# Reading an antibody interface with a Roadblock/LAMTOR2 protein

The target is a bacterial Roadblock/LAMTOR2 domain-containing protein: MIDKIFQISNHVRYVAIYQDGKLQTQAKDGTKGASSSESDKYEELIANPVMLKAASQRGNIDCGGLDFLLIRYGNFFQFILPVSWGHVSVCIDKDAEPIVIGNKVKEFFVNELKFA

The starting antibody Fv, with heavy and light chains each numbered sequentially: VH: EVQLVESGGGLVQPGGSLRLSCAASGFTFSDYFMNWVRQAPGKGLEWVGQISSETFGSTTHYAESVKGRFTISRDDSKNSLYLQMNSLKTEDTAVYYCAREEPIRYGFDYWGQGTTVTVSS VL: DIVMTQTPLSLSVTPGQPASISCKSSQSLQLPSGVNLLNWVLQKPGQSPQRLIYEASKRASGVPDRFSGSGSGTDFTLKISRVEAEDVGVYYCMQLLKGFTFGQGTKLEIK

The predicted pose of the binder on its target:
């Protein structure tokens, strides 16, 4: 699963899958050690779920729900896709096209859920 | 401009095998998920199976009615989709269509003309 | 498995009059985003199927504006505001949330 996400683009730096209380992460070899395992856990277990919940609650009022989050950090984009069992987080190089890559990630997961 | 052309249909006995082909042109075939859909005589449409793009590992999924008997494959260098049908049954008699799956908008935006498979004693 | 139920199964319409086809799914077809994964497909006599509507309500390229789709969740409707002779054929709804499932089809004929 994660390996296929890295095949979408060589600009994918990091993938996290949060599913049913379990976190699975993988970083691109050249980016290992760029962040600590504690900051990755804080991000995926606390920060991203909180932002997803807030945006989802706002979107359900009159915005047609939440599709995805895209966050521009100083060093990279983070694309975050909510799914029924949790979320997927993909970090993308800052000079790449994050919406193009994000749409391919979404296509992959919509298809995986279709046949789950 | 987009074209999908199925071939390989014919008459086959129950328990036999047949291989269908779908030749694609007018688009970047390797970027698209592809599907087989069939229609028995006088009946409605039935999804048969899907193959994902090369980027996603050309992963296949099948309807329960054909699982274990049919195999979908693709050859992106030849812009071709294939359906290998083994252990054919009379209920597999149908027109078989290949269909291109549109990514962002979802669904099948282009269909071939179909090829007829008849499974009969 | 998601079951798709179309009504009516056959429809005979005087040219220039409206037509309406219902499609019901056994489960919601709505993604978390609010998008409904439902298509309408037309198969004209002797022709291959062609997509008319995607995301329940959006017309595919080249589809006349007399065709409209509506509904969400489990209940969907295809309407033709003024039926023309070229509209004859079989109309299918298709869900694509869990696998792909077609309705039984609705045959539209001209009186």
């Amino acid at each position: 699963m994660i390996d296929k996400i890295f095949q979408i683009s060589n600009h994918v730096r990091y993938v996290a899958i949060y599913q049913d209380g379990k976190l699975q992460t993988q970083a691109k070899d050249g980016t290992k050690g760029a962040s600590s395992s504690e900051s990755d856990k804080y991000e995926e277990l606390i920060a991203n779920p909180v932002m997803l919940k807030a945006a989802s609650q706002r979107g359900n009022i009159d915005c047609g729900g939440l599709d995805f989050l895209l966050i521009r950090y100083g060093n990279f984009f983070q694309f975050i896709l909510p799914v029924s069992w949790g979320h997927v987080s993909v970090c993308i190089d800052k000079d790449a096209e994050p919406i193009v890559i994000g749409n391919k990630v979404k296509e992959f997961f919509v298809n995986e859920l279709k046949f789950a | 401009e987009v074209q999908l052309v199925e071939s390989g249909g014919g008459l086959v006995q129950p328990g036999g095998s047949l291989r269908l082909s779908c030749a694609a042109s007018g688009f970047t075939f390797s970027d698209y998920f592809m599907n087989w859909v069939r229609q028995a005589p006088g009946k409605g449409l039935e999804w048969v199976g899907q193959i994902s793009s090369e980027t996603f590992g050309s992963t296949t999924h099948y309807a329960e009615s054909v699982k274990g008997r049919f195999t979908i494959s693709r050859d992106d260098s030849k812009n071709s989709l294939y359906l290998q049908m083994n252990s054919l049954k009379t209920e597999d008699t149908a027109v078989y269509y290949c269909a291109r799956e549109e990514p962002i908008r979802y669904g099948f935006d282009y269909w071939g003309q179909g090829t007829t498979v008849t499974v009969s004693s | 498995d998601i079951v798709m139920t179309q009504t009516p199964l056959s429809l005979s319409v005087t040219p220039g009059q409206p037509a309406s086809i219902s499609c019901k799914s056994s489960q919601s077809l709505q993604l978390p985003s609010g998008v409904n994964l439902l298509n309408w497909v037309l198969q004209k006599p002797g022709q291959s199927p062609q997509r008319l509507i995607y995301e329940a309500s959006k017309r595919a390229s080249g589809v006349p504006d007399r065709f409209s789709g509506s509904g969400s969740g489990t209940d969907f409707t295809l309407k033709i505001s003024r039926v023309e002779a070229e509209d004859v054929g079989v109309y299918y709804c298709m869900q694509l949330l869990k696998g792909f499932t077609f309705g039984q089809g609705t045959k539209l004929e001209i009186k």

All structures and effects described here are a prediction model's expectations, not measurements, and real binding may differ.

## The heavy loops and the target's helices

What happens if the CDR-H2 loop gains an aromatic ring through heavy T55->F?

Prediction: the mutant binds worse. Threonine rests against target I8, and phenylalanine reaches target K104 as well, while heavy F56 picks up target E107. These added contacts do not explain the setback. The starting design remains the incumbent, the best so far.

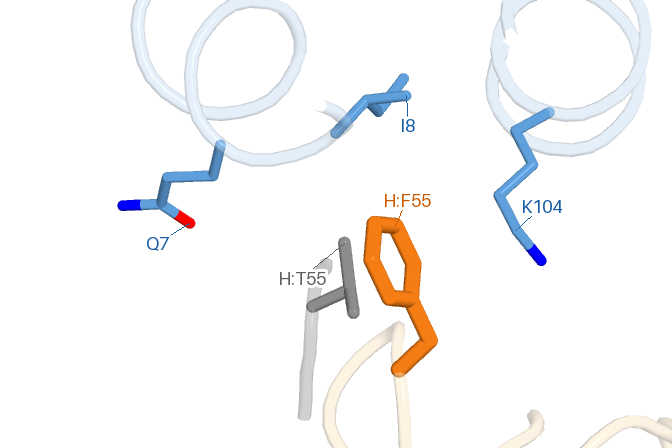
Heavy T55->F, with the old side chain in gray, the new in orange, and target Q7, I8 and K104 in blue. The close-ups each come from a single predicted structure, whose polar contacts are dashed; a bond that most other predictions lack is treated as absent in the text.

What about heavy F33->Y/T55->I, which changes CDR-H1 and CDR-H2 together?

Prediction: the pair is helpful, and this mutant becomes the incumbent. Heavy Y33 lies against target E107 and N111, as phenylalanine did. Heavy I55 trades threonine's contact with target I8 for a light brush with target Q7, I8 and K104. This comparison alone cannot say which mutation matters.

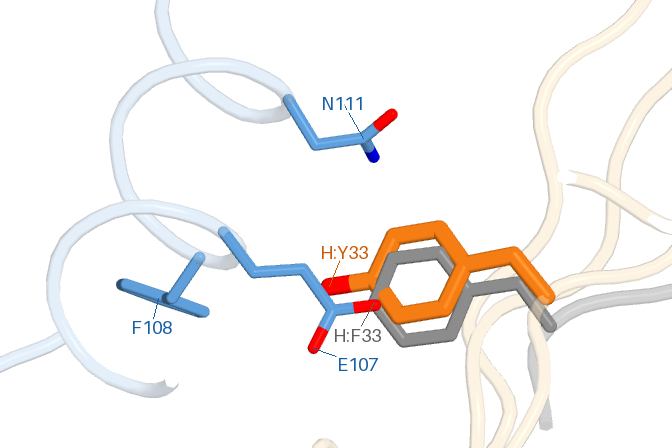
Heavy F33->Y beside target E107, F108 and N111.

## The light loops and the heavy aromatics

How does the design respond to light S33->I/L96->V, in CDR-L1 and CDR-L3?

Prediction: it is far less likely to bind, and the pair is dropped. Light S33 skirted the target loop from G64 to D67, and the backbone of light L96 hydrogen-bonded to target K114. The model cannot place the mutant reliably, so there are no new contacts to interpret, and neither mutation can be singled out.

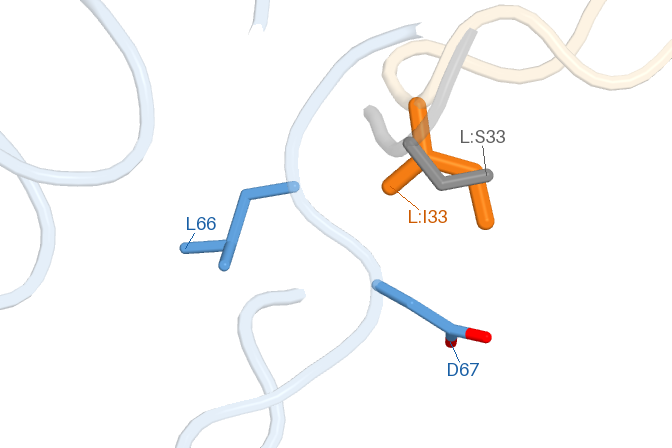
Light S33->I near target L66 and D67.

What does one added hydroxyl do in CDR-H2, as heavy F56->Y?

Prediction: it is very harmful, so phenylalanine stays. Heavy F56 nestles among target I8, K104 and F108, with its backbone hydrogen-bonded to target K4. Tyrosine keeps target I8 and F108 and hydrogen-bonds instead to target E107 and the K104 backbone. Meanwhile, heavy P103 loses target E107, and light K98 loses its bond to the target L113 backbone. Accommodating a polar group in this largely greasy site may unsettle the wider interface.

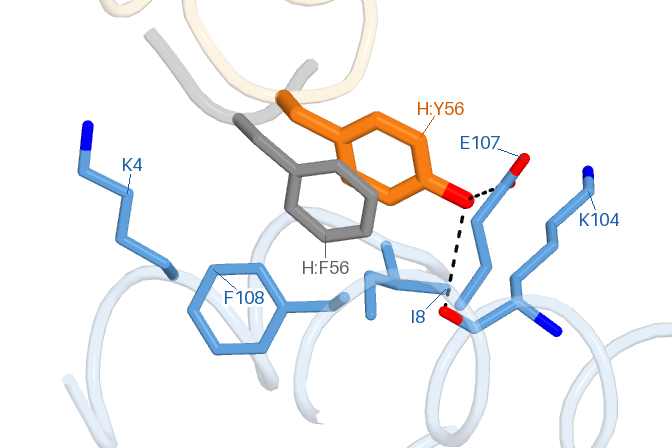
Heavy F56->Y among target K4, I8, K104, E107 and F108.

And if a hydroxyl comes off, with the reversal heavy Y33->F?

Prediction: the change is harmless but brings no gain, so the incumbent keeps tyrosine. Either ring meets target E107 and N111. This mutant differs from the start only by heavy T55->I, which suggests that isoleucine supplied the earlier improvement.

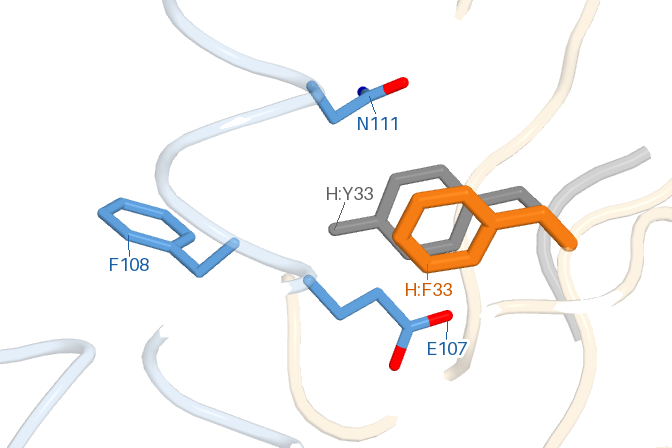
Heavy Y33->F beside target E107, F108 and N111.

Suppose a CDR-L1 glycine acquires a long, charged side chain: how does light G34->K fare?

Prediction: it binds better and becomes the incumbent. Glycine only grazed target G64, whereas lysine settles against it. The longer side chain may help by closing a gap to this target loop; no salt bridge appears.

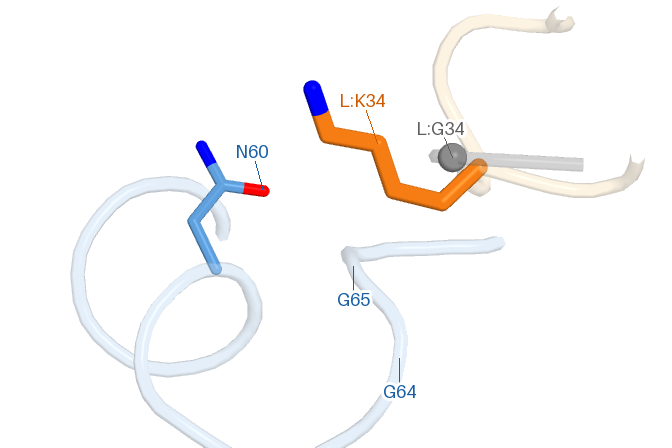
Light G34->K near target N60, G64 and G65.

What follows when two aromatic positions change at once, in heavy Y33->D/F56->Y?

Prediction: binding becomes far less likely, and the incumbent stands. Heavy Y33 covered target E107 and N111, while heavy F56 met target K4, I8, K104 and F108. The mutant has no dependable modelled arrangement. Since heavy F56->Y was already harmful alone, this pair cannot reveal the aspartate's effect.

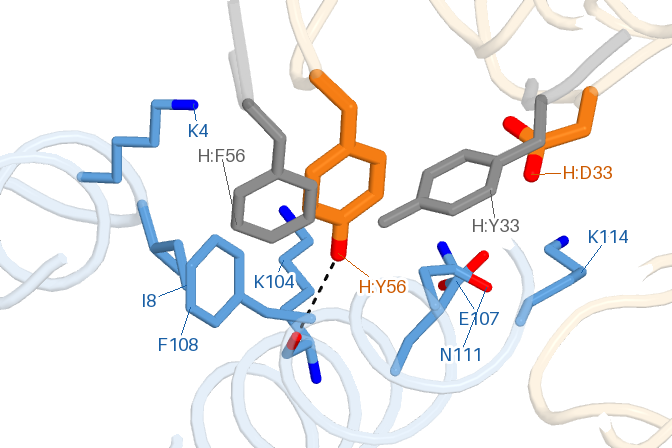
Heavy Y33->D/F56->Y with target K4, I8, K104, E107, F108, N111 and K114.

Where does heavy I55->Y/light L97->V, spanning CDR-H2 and CDR-L3, take the design?

Prediction: it binds worse, and neither mutation is kept. Tyrosine replaces isoleucine's glancing contacts with packing and a hydrogen bond at target K104. Light V97, like leucine, stays on the fringe near target K114. Light K34 gains target G65, but light S33 loses target D67. Both rings tried at heavy 55 accompany a setback, hinting at excess bulk, though here the valine may share the blame.

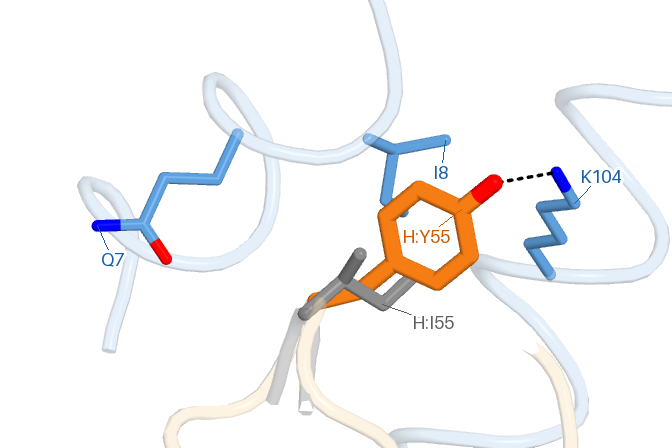
Heavy I55->Y near target Q7, I8 and K104.

What does heavy Y33->D do by itself?

Prediction: it is severely harmful and is discarded. The ring that lay against target E107 and N111 is gone, and the model finds no convincing placement. Since phenylalanine and tyrosine both serve, the site probably favors a ring, and aspartate may also repel target E107.

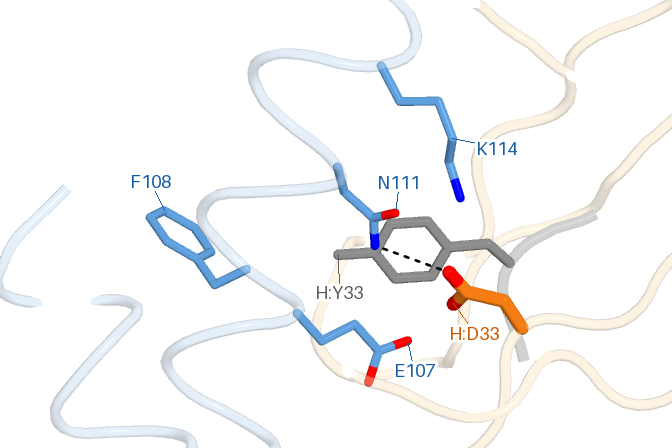
Heavy Y33->D with target E107, F108, N111 and K114.

## The CDR3 loops and their surroundings

How is a negative charge received in CDR-L3, as light L97->D?

Prediction: the mutant binds far worse and is set aside. Both side chains merely skim target K114, and aspartate forms no salt bridge with it. Heavy H61 gains a hydrogen bond to target E112, but light F100 loses target K114 and light S33 loses target D67. The damage may therefore be indirect, through shifted light loops.

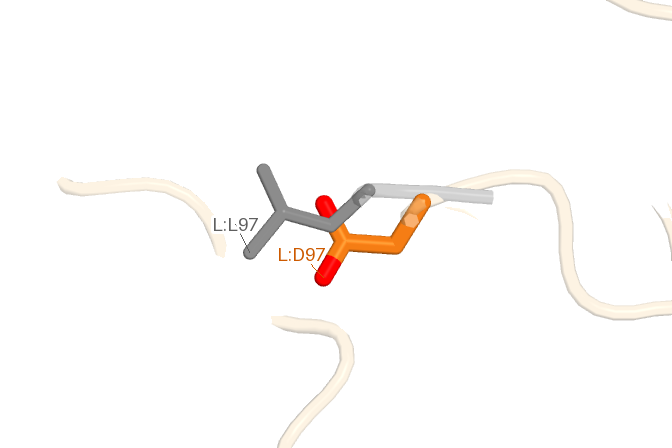
Light L97->D, with no target residue close enough to be drawn.

What if the same position takes a large ring, light L97->W?

Prediction: binding is less likely, so leucine remains. Tryptophan still makes only slight contact with target K114, although light L96 now leans on that lysine. The contacts offer no clear explanation; leucine may simply support the loop's shape better.

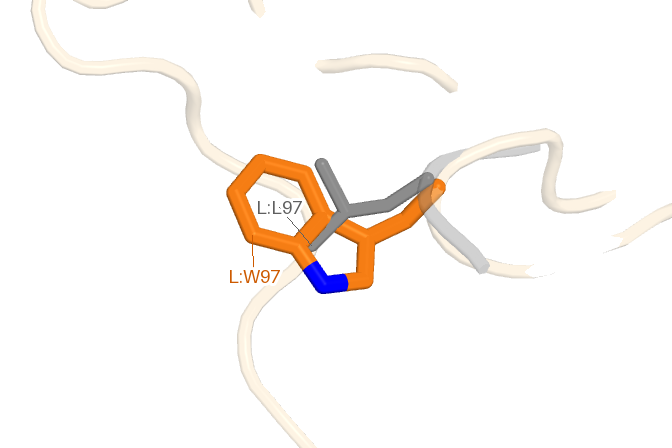
Light L97->W, with no target residue within drawing range.

What comes of heavy T59->E/P103->H, which places polar side chains in CDR-H2 and CDR-H3?

Prediction: the combination is very harmful and is not carried forward. Threonine hardly reached target K4; glutamate forms a salt bridge with it but also approaches the negative target E112. Histidine replaces proline's packing against target E107 with a hydrogen bond, and heavy R105 ends up near the positive target K106. Repulsion or the loss of proline's rigidity could outweigh the new bonds, but the two mutations cannot be separated.

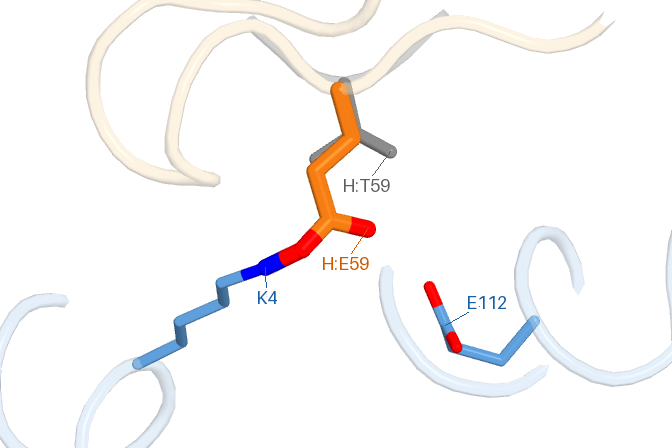
Heavy T59->E with target K4 and E112.

How does heavy P103->R behave as a single mutation?

Prediction: it is far less likely to bind, and proline stays. Proline sat against target E107. Arginine could in principle pair with that glutamate, but no trustworthy complex emerges. Together with the histidine mutant, this suggests that CDR-H3 needs a compact, rigid residue here.

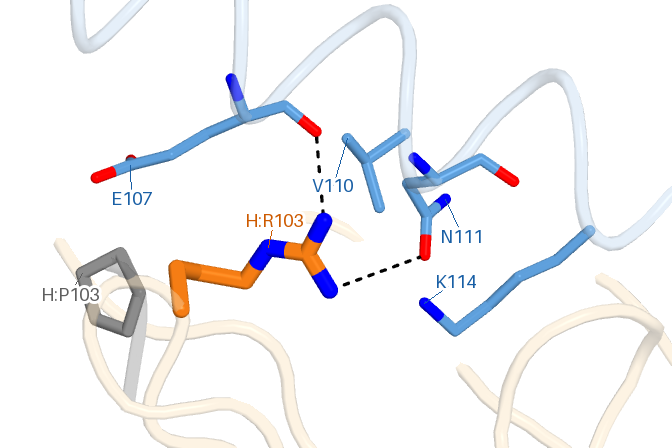
Heavy P103->R with target E107, V110, N111 and K114.

## The rim of the interface

What happens when a CDR-L1 proline is exchanged, in light P32->V?

Prediction: the mutation is helpful, giving a new incumbent. Proline only brushed target L66 and P82, while valine fits against target P82, V83 and S84. Light S33 loses target D67 and light K34 loses target G64, so the new, largely nonpolar contact seems worth more than those it displaces.

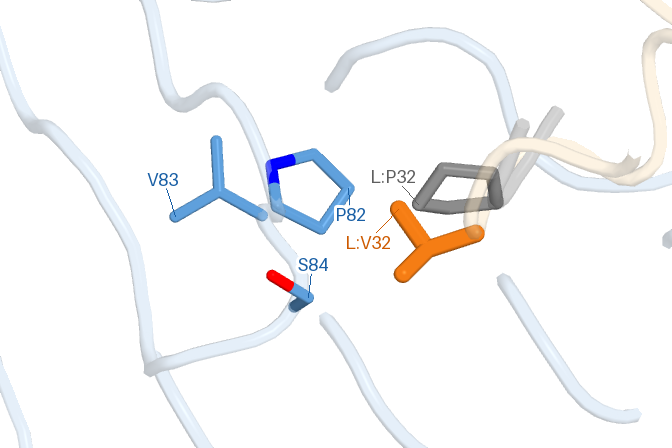
Light P32->V beside target P82, V83 and S84.

Does it matter which positive residue CDR-H3 carries, as in heavy R105->K?

Prediction: the swap is harmless, with no real advantage, and arginine is retained. Neither side chain holds a lasting contact with the target, which may explain the indifference. Light K98 stops resting against target K114 at no evident cost.

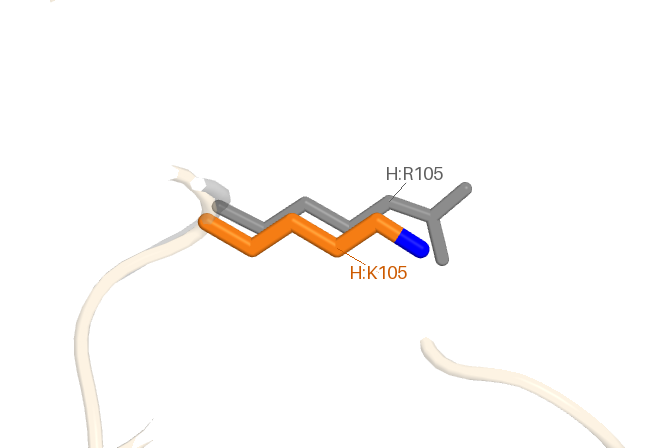
Heavy R105->K, with no target residue near enough to show.

What is the effect of light V32->P/L97->V?

Prediction: the mutant binds worse, leaving the incumbent in place. Proline gives up valine's close fit and only grazes target V83 and S84, while light 97 stays marginal to target L113 and K114. Light K34 regains target G64, but light K98 loses its hold on target L113 and K114. This fits a preference for valine at light 32, though light L97->V was never tested alone and may contribute.

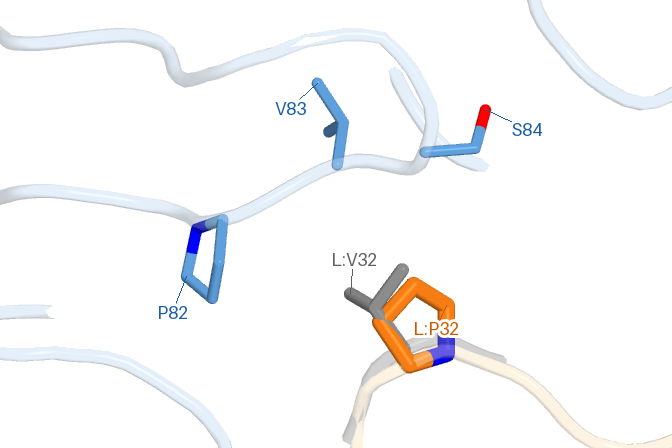
Light V32->P beside target P82, V83 and S84.

## The whole interface

The best design carries heavy F33->Y/T55->I and light P32->V/G34->K. It is predicted to bind far better than the start, with a confidently modelled interface.

Its sequence: VH: EVQLVESGGGLVQPGGSLRLSCAASGFTFSDYYMNWVRQAPGKGLEWVGQISSEIFGSTTHYAESVKGRFTISRDDSKNSLYLQMNSLKTEDTAVYYCAREEPIRYGFDYWGQGTTVTVSS VL: DIVMTQTPLSLSVTPGQPASISCKSSQSLQLVSKVNLLNWVLQKPGQSPQRLIYEASKRASGVPDRFSGSGSGTDFTLKISRVEAEDVGVYYCMQLLKGFTFGQGTKLEIK

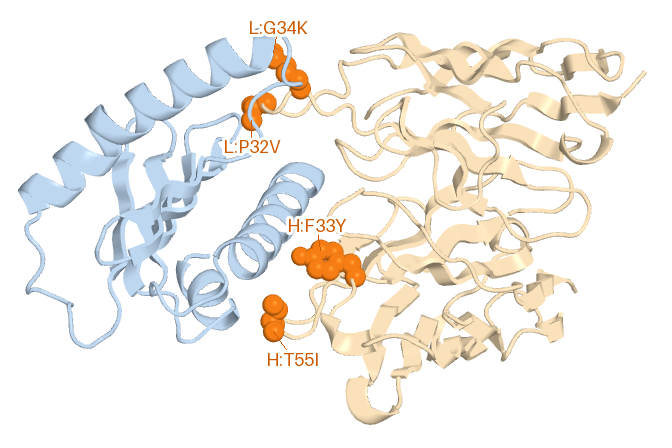
The final complex, with the target in pale blue, the binder in pale orange, and side chains that differ from the start as orange spheres.

What, then, does this target want? Along its helices, the predictions favor phenylalanine at heavy 56 against target I8, K104 and F108, either phenylalanine or tyrosine at heavy 33 over target E107 and N111, and proline at heavy 103. Heavy 55 does best with medium-sized, aliphatic isoleucine beside target I8.

Target F115 is surrounded by heavy W47, Q50 and H61 and light F100, while target K114 hydrogen-bonds to the backbones of light L96 and G99. These contacts appear in both the starting and final designs, though none of these positions was probed alone. At the rim, the predictions favor valine at light 32, lysine at light 34 and the original leucine at light 97.

They disfavor a ring at heavy 55, tyrosine at heavy 56, aspartate at heavy 33, arginine at heavy 103, and aspartate or tryptophan at light 97. Several mutants gain hydrogen bonds or a salt bridge and still fare worse, so on this surface the model appears to favor well-fitted packing over added polar bonds.